Mutating a nanobody against a PilT domain protein

The target, a PilT protein domain protein from Pseudomonadota: MLIICDTHILLFWADCRERLTITAQQAVEHGLTDGKLACAAISFWEIALLFRKNRLVLPAQHTSASYMDDIVMSLELQILSITPAIAALAESGIIPHDDPGDRLIAATAIAHQAPLITADKKLHSIPGLRCIW

The starting nanobody: QVQLQESGGGLVQAGGSLRLSCAASGTDFSSNPFGWYRQAPGKERELVASITSDGRASYADSVKGRFTISRDNAKNTVYLQMNSLKPEDTAVYYCAVQDMDGPSISGWYLYWGQGTQVTVSS

Structure prediction before any mutation:
């Protein structure tokens, strides 16, 4: 069973692991051990956007792409694409969230029947979505 | 309110050393990454060093081997030790913190200090 990381989980793991709860940290470590960690592809666009808007301190010798490549390598992430079914689900009204990126991440987790590691409490109440935090 | 205050700048001869300090308040210091940036006259601000919350450092090629970033969580202070200074290092140096408070990354922000002048004479 895949375990899907929300965008902020990737950034916490990379730069500030103290912000992960013990439960979230254990879920990341368990998924890494089993080779079951994944993320939605939209998460990389979100990180690149933070970089472009000067809202993220990257390691000085990295581009946003090389920074994200290191995260993928260190967590052995499977990268889950946005299929037509996932896109339709994200915009079906079943995921009441203001941010389209978060709707896509939630829809990806629902479509893969996978738990989502996320601190976003708005996602914890979505039917069909199991959240870890 | 996040507040960053830099100190330790000044005039130094080429080959000399300076240590910059950045005192932080109003943020969860031990949980946030920090960076030192510099801006020379007529140039864009550039990142020269960064440090994760658990102390992992990264450096721009132009300063690697000469500059060392560090943090002291007990004093809520980030340091930049600058050795073997060159005239090209002359700039205003700024401290910045990545405030990662909250689950929405759209609300994350980079906060800046006022800067401290470093002048390296030949």
């Amino acid at each position: 069973m895949l375990i899907i990381c929300d965008t902020h989980i990737l950034l916490f793991w990379a730069d500030c692991r103290e912000r992960l709860t013990i439960t979230a940290q254990q879920a990341v470590e368990h998924g890494l051990t089993d080779g079951k960690l994944a993320c939605a592809a939209i998460s990389f666009w979100e990180i690149a956007l933070l970089f472009r808007k000067n809202r993220l301190v990257l390691p000085a010798q990295h581009t946003s792409a090389s920074y994200m490549d290191d995260i993928v390598m260190s967590l052995e992430l499977q990268i889950l694409s946005i299929t037509p079914a996932i896109a339709a689900l994200a915009e079906s009204g079943i995921i009441p969230h203001d941010d389209p990126g978060d709707r896509l991440i939630a829809a990806t987790a629902i479509a893969h029947q996978a738990p989502l590691i996320t601190a976003d409490k708005k996602l914890h109440s979505i039917p069909g979505l199991r959240c870890i935090w | 309110q996040v507040q960053l205050q830099e100190s330790g700048g000044g005039l130094v001869q080429a080959g000399g050393s300076l240590r910059l300090s950045c005192a932080a308040s109003g943020t969860d210091f031990s949980s946030n990454p920090f960076g030192w940036y510099r801006q020379a006259p007529g140039k864009e601000r550039e990142l020269v060093a960064s440090i994760t919350s658990d102390g992992r450092a990264s450096y721009a090629d132009s300063v690697k081997g000469r500059f060392t970033i560090s943090r002291d969580n007990a004093k809520n202070t980030v340091y930049l030790q600058m050795n073997s200074l060159k005239p090209e290092d002359t700039a205003v140096y700024y401290c910045a913190v990545q405030d990662m408070d909250g689950p929405s990354i759209s609300g994350w922000y980079l906060y800046w200090g006022q800067g401290t002048q470093v002048t390296v004479s030949s």

The site includes a helical face of the target, with H8, L11, F12, D15 and R19, and a loop running from N54 to Q61. Numbering is sequential along each chain, not by an antibody scheme. Every structure and binding outcome here is computed rather than measured. Each step mutates the nanobody and is compared with the working design, the best so far.

Problem 1. Choose one label for S to L at position 58 with D to T at position 101: beneficial, detrimental or neutral.

Solution. Strongly detrimental, by prediction. S58 in CDR2 lies against target P59 and hydrogen-bonds to the backbone of target A60, which leucine's side chain cannot do. D101 in CDR3 only grazes target R19. The variant has no reliable pose, so neither mutation can be singled out. Both are dropped.

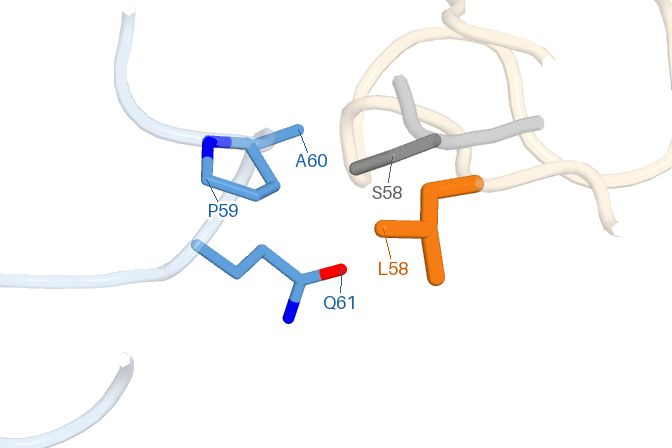
S to L at position 58 beside target P59, A60 and Q61, with the old side chain gray, the new one orange and target residues blue. Dashes in these pictures mark polar contacts in a single prediction; the text follows the consensus of the predictions, so the two can differ.

Problem 2. Should P to W at position 103 with W to D at position 108 go into affinity maturation?

Solution. No; the pair is predicted to undermine binding. In CDR3, P103 rests on target A119 and D120, its backbone bonded to target H8, while W108 covers target H8, L11 and F12. No dependable pose emerges. Losing proline's rigidity or putting a charge on a greasy patch could each be responsible.

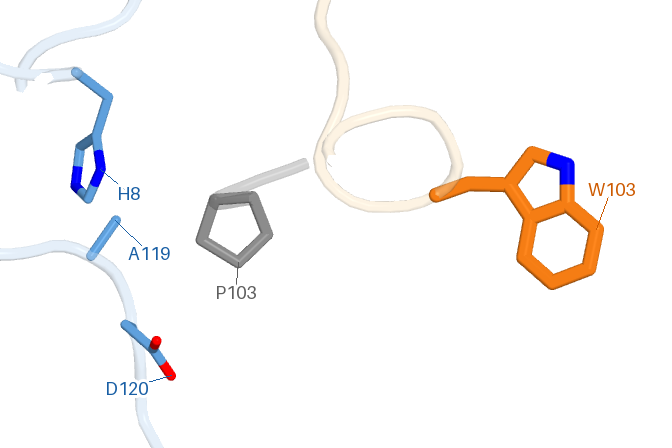
P to W at position 103, laid onto the earlier design's pose, with target H8, A119 and D120.

Problem 3. Does S to F at position 58 with I to A at position 105 weaken binding?

Solution. Yes, the prediction is far weaker, with no convincing pose. Phenylalanine removes the hydroxyl that bonds to target A60. Alanine is probably too short to replace I105 of CDR3 against target T7, H8, E46 and L50. Their effects cannot be separated, and neither is kept.

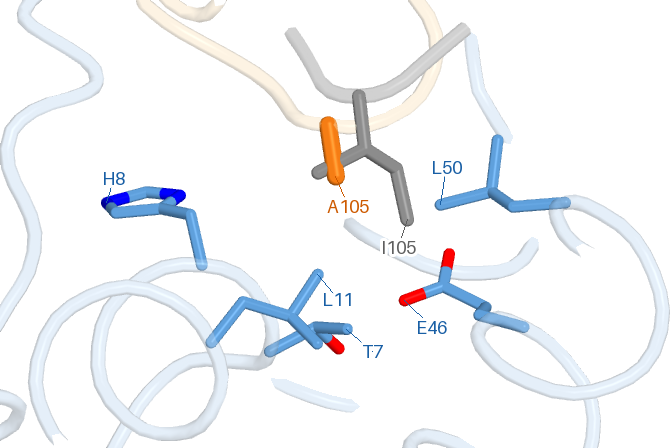
I to A at position 105, with target T7, H8, L11, E46 and L50.

Problem 4. Determine whether binding rises after P to Y at position 33 with S to Y at position 106.

Solution. No, predicted binding falls sharply, and both are discarded. P33 in CDR1 just brushes target D15, and S106 in CDR3 bonds to target R55 through its backbone. Large rings may crowd these places or reshape the loops, but the modelled pose is too uncertain to tell.

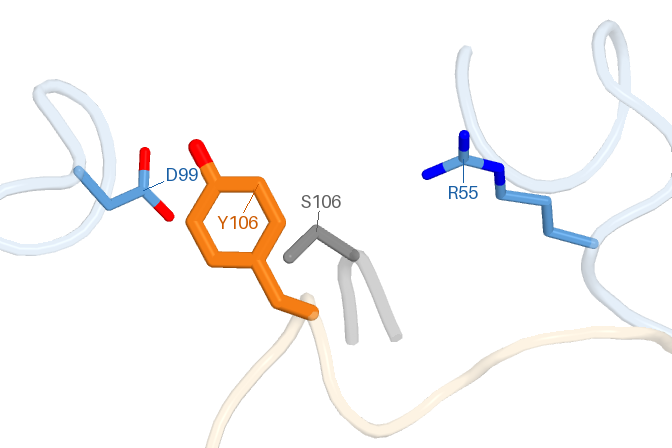
S to Y at position 106, near target R55 and D99.

Problem 5. Is S to Y at position 30 with S to D at position 106 an upgrade or a downgrade?

Solution. A predicted downgrade, so neither is kept. Y30 in CDR1, like the serine, hardly reaches target E18. D106 retains the backbone bond to target R55 but brings a negative charge near target D99, a plausible source of repulsion. Binder W108 gains contact with target L56, while binder Q98 stops packing against target V57.

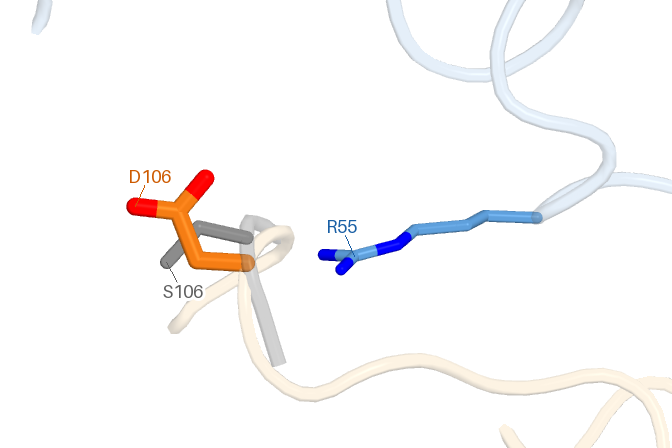
S to D at position 106, next to target R55.

Problem 6. Should we expect S to D at position 58 with D to S at position 101 to leave binding intact, or change it?

Solution. Leave it about intact, in the model. D58 stays against target P59 and trades the bond to target A60 for one to target Q61. Position 101 remains peripheral. Binder M100 loses its backbone bond to target R19, and binder P103 leaves target A119 and D120. Position 58 thus seems to tolerate another small polar residue, but the starting sequence remains the working design.

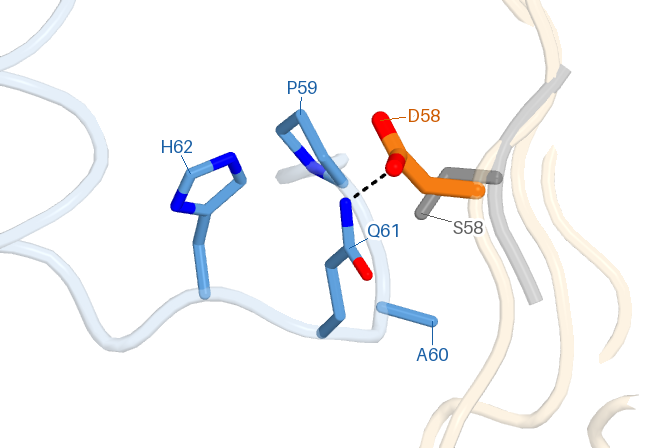
S to D at position 58, with target P59, A60, Q61 and H62.

Problem 7. Label Q to F at position 98 with M to W at position 100: beneficial, detrimental or neutral.

Solution. Computed to be severely detrimental, and not adopted. In CDR3, Q98 hydrogen-bonds to the target backbone from R55 to V57, and flexible M100 nestles among target L11, F12, C16 and R19. Phenylalanine cannot supply those bonds, and tryptophan may be too bulky. With no trustworthy pose, both remain suspects.

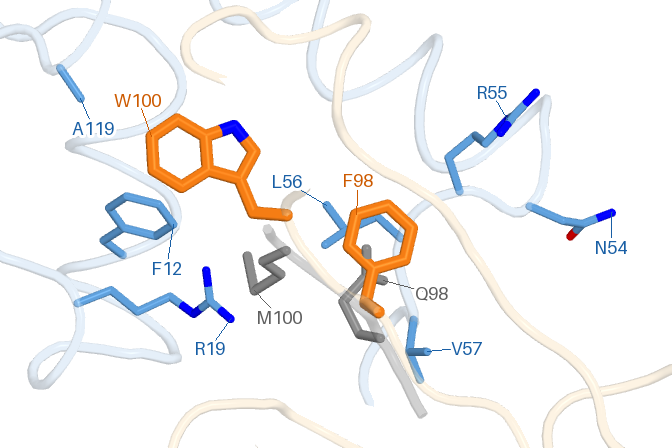
Q to F at position 98 and M to W at position 100, with target F12, R19, N54 to V57 and A119.

Problem 8. Should G to K at position 35 with Y to H at position 109 be carried into affinity maturation?

Solution. No; modelled binding suffers. G35 in CDR1 scarcely meets target V57, whereas lysine packs against it and bonds to its backbone. However, H109 in CDR3 gives up most of tyrosine's contact with target R55. Binder S58 also loses target P59 and A60, and binder Q98 its packing on target V57. These losses apparently outweigh the gains, including new CDR3 contacts with target H8, D15 and R55.

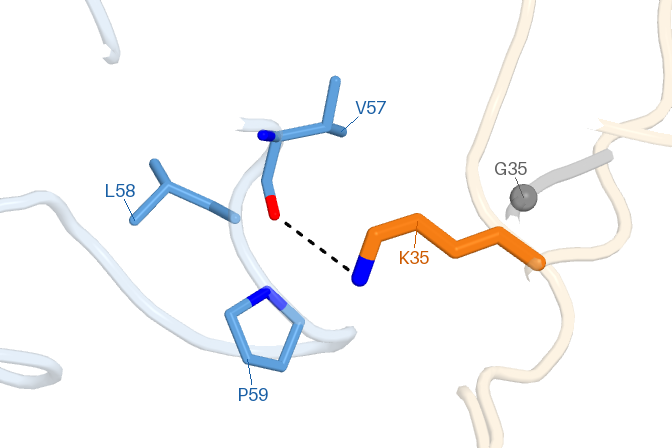
G to K at position 35, with target V57, L58 and P59.

Problem 9. Does S to L at position 31 with L to I at position 110 weaken binding?

Solution. No, it is predicted to strengthen it, and this becomes the working design. L31 in CDR1 preserves the contacts with target R19 and extends to target E18. In CDR3, L110 touched target N54 and V57, while I110 lies along the whole stretch from N54 to V57. Binder M100 and P103 add packing against target D15 and H8, respectively. A closer fit probably helps, though either mutation could be the source.

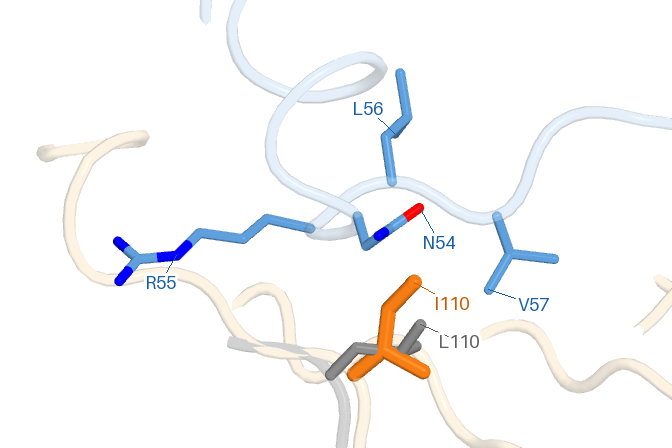
L to I at position 110, with target N54, R55, L56 and V57.

Problem 10. Determine whether binding rises after Q to L at position 98 with P to T at position 103.

Solution. No, it drops steeply in the prediction, leaving no credible pose. Leucine cannot reproduce glutamine's bonds to the target backbone at R55 to V57. Threonine may loosen the turn that proline holds against target H8, A119 and D120. Either could account for the drop, and both are set aside.

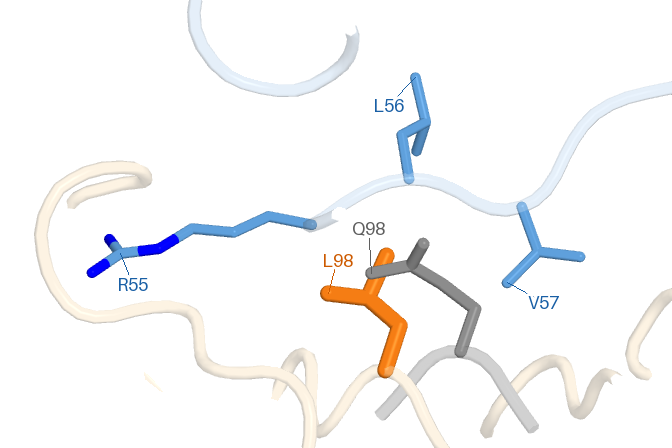
Q to L at position 98, with target R55, L56 and V57.

Problem 11. Is I to Q at position 110 an upgrade or a downgrade?

Solution. A large predicted downgrade, so isoleucine stays. Of the target stretch from N54 to V57, glutamine holds only V57. Binder P103 loses its packing against target H8, although binder W108 gains a backbone bond to target R55. This mutation acts alone, and in this setting its likely cost is the lost contact with target N54 to L56.

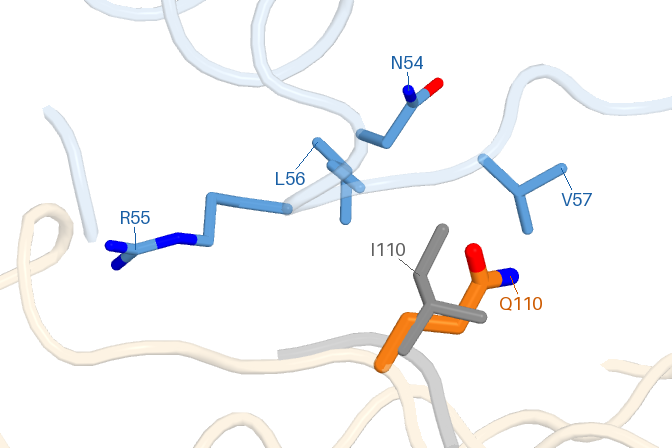
I to Q at position 110, with target N54, R55, L56 and V57.

Problem 12. Should we expect Q to S at position 98 to leave binding intact, or change it?

Solution. Predicted binding stays about intact, and the working design is unchanged. Serine keeps the packing against target L56 and the bond to the V57 backbone, giving up glutamine's other bonds. Binder L47, M100 and I105 newly reach target V57, L56 and L11, respectively, though M100 leaves target D15. A short polar side chain seems sufficient here.

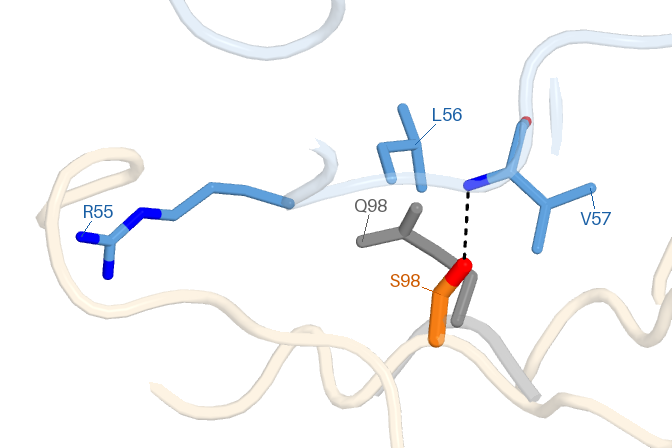
Q to S at position 98, with target R55, L56 and V57.

Problem 13. Is Y to R at position 109 beneficial, detrimental or neutral?

Solution. Beneficial, by prediction, and it joins the working design. Tyrosine by now only skims target R55, whereas arginine packs against it despite their like charges. Binder Y37 gains contact with target V57, and binder Q98 loses its bond to target L56. Arginines can stack on one another, but the contacts do not fully explain the gain.

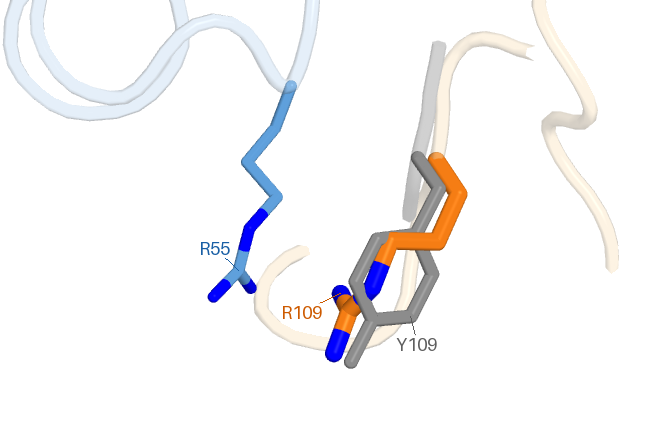
Y to R at position 109, beside target R55.

Problem 14. Do R to D at position 56 and W to F at position 108 belong in affinity maturation?

Solution. No; together they are expected to reduce binding. R56 in CDR2 bonds to the backbone of target A14. Aspartate removes a like charge near target R17 but makes no lasting contact. F108 retains target L11 and F12 but loses tryptophan's reach to target H8 and L50. Binder M100 and P103 shed contacts too. Both new side chains may simply be too short.

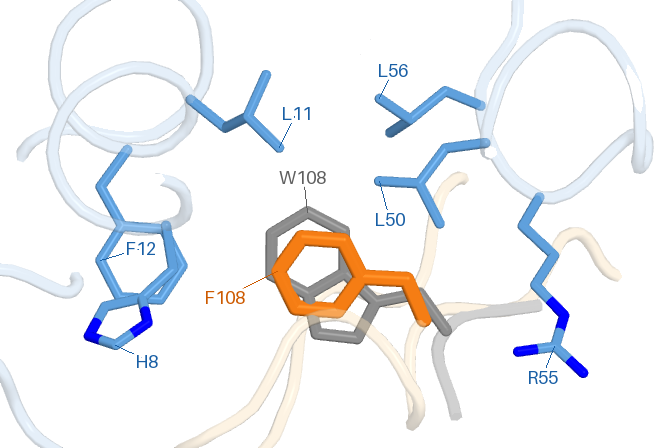
W to F at position 108, with target H8, L11, F12, L50, R55 and L56.

Problem 15. Does S to K at position 53 with G to R at position 102 weaken binding?

Solution. Yes, greatly, according to the model, so neither is kept. S53 in CDR2 sits against target C16 and hydrogen-bonds to target D15 and E18. G102 in CDR3 lies at the edge of target F12 and R19. Lysine may not fit, and arginine could repel target R19, but no reliable pose is available to check.

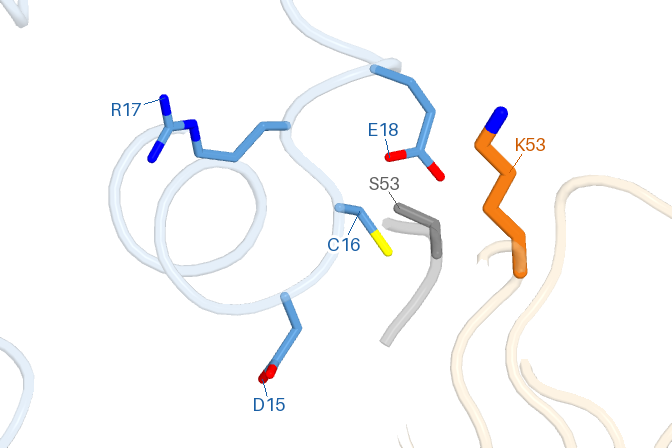
S to K at position 53, with target D15, C16, R17 and E18.

Problem 16. Determine whether binding rises after D to E at position 54 with Y to H at position 59.

Solution. No, predicted binding stays about flat, and the working design stands. In CDR2, the longer E54 forms a salt bridge with target R17 but, like aspartate, remains near negative target E18, which may offset it. H59, like tyrosine, makes only glancing contact with target A60 and Q61.

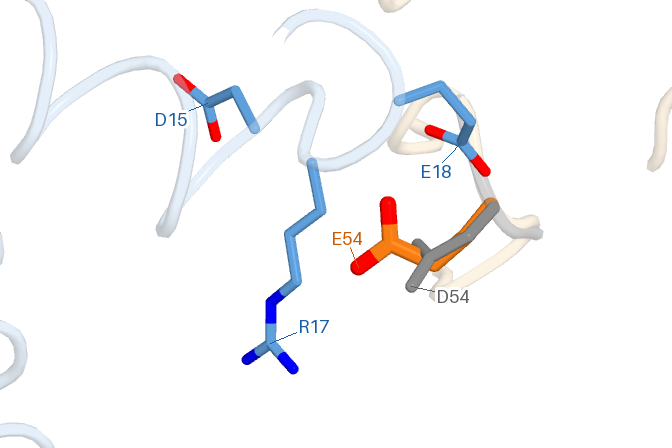
D to E at position 54, with target D15, R17 and E18.

Problem 17. Is Q to S at position 98 with I to Q at position 110 an upgrade or a downgrade?

Solution. A predicted upgrade, and both are kept. Like glutamine, S98 bonds to the backbone of target V57, and it adds packing against target L56. Q110 covers less than isoleucine but holds target N54 and R55. Binder P33 and L47 close onto target V57, while binder Y37 leaves it and binder L31 leaves target E18.

Separately, these mutations were predicted to be neutral and very harmful, respectively. Perhaps the smaller residue at 98 lets the target loop settle differently. The nanobody now also carries R109, so the reversal cannot be assigned to the pair alone.

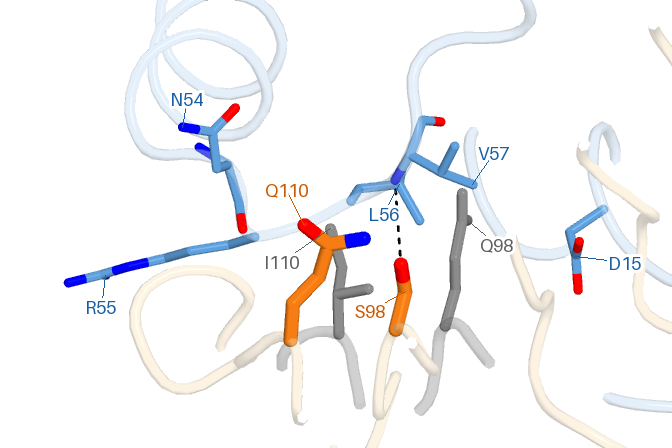
Q to S at position 98 and I to Q at position 110, with target D15 and N54 to V57.

This last working design is the best overall: QVQLQESGGGLVQAGGSLRLSCAASGTDFSLNPFGWYRQAPGKERELVASITSDGRASYADSVKGRFTISRDNAKNTVYLQMNSLKPEDTAVYYCAVSDMDGPSISGWRQYWGQGTQVTVSS

It carries L31, S98, R109 and Q110. It is predicted to bind far better than the start, and its interface is modelled with confidence.

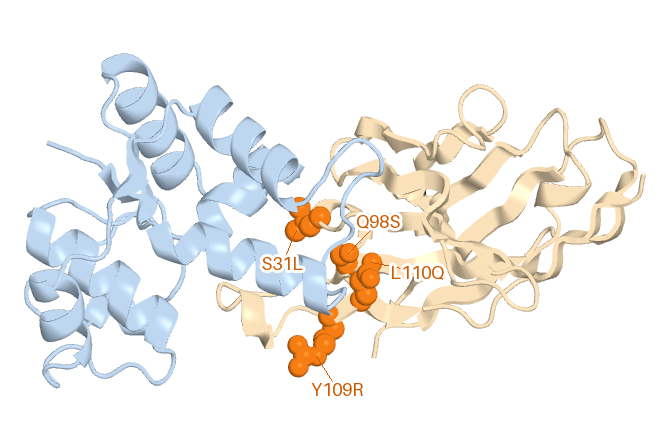
The final complex, with the target pale blue, the nanobody pale orange and the side chains that differ from the start as orange spheres.

The predictions favor a binder that covers the target's H8, L11, F12 and L50 with hydrophobic side chains: flexible M100, branched I105 and large W108, with P103 at the turn. Along the target's N54 to Q61 loop, they favor a hydrogen-bonding residue at binder position 98, small polar residues at 58 and 106, and arginine at 109. Position 110 depends on its neighbors, with isoleucine preferred alongside Q98 and Y109, and glutamine working alongside S98 and R109. Binder L31 and N32 hold target R19, while small S53 and long R56 bond around target A14 and D15.

The predictions discourage greasy replacements at 58 or 98, smaller residues at 105 or 108, replacing P103, added bulk at 53, 100 or 106, and a negative charge near target D99. These warnings come from paired mutations, so each is provisional.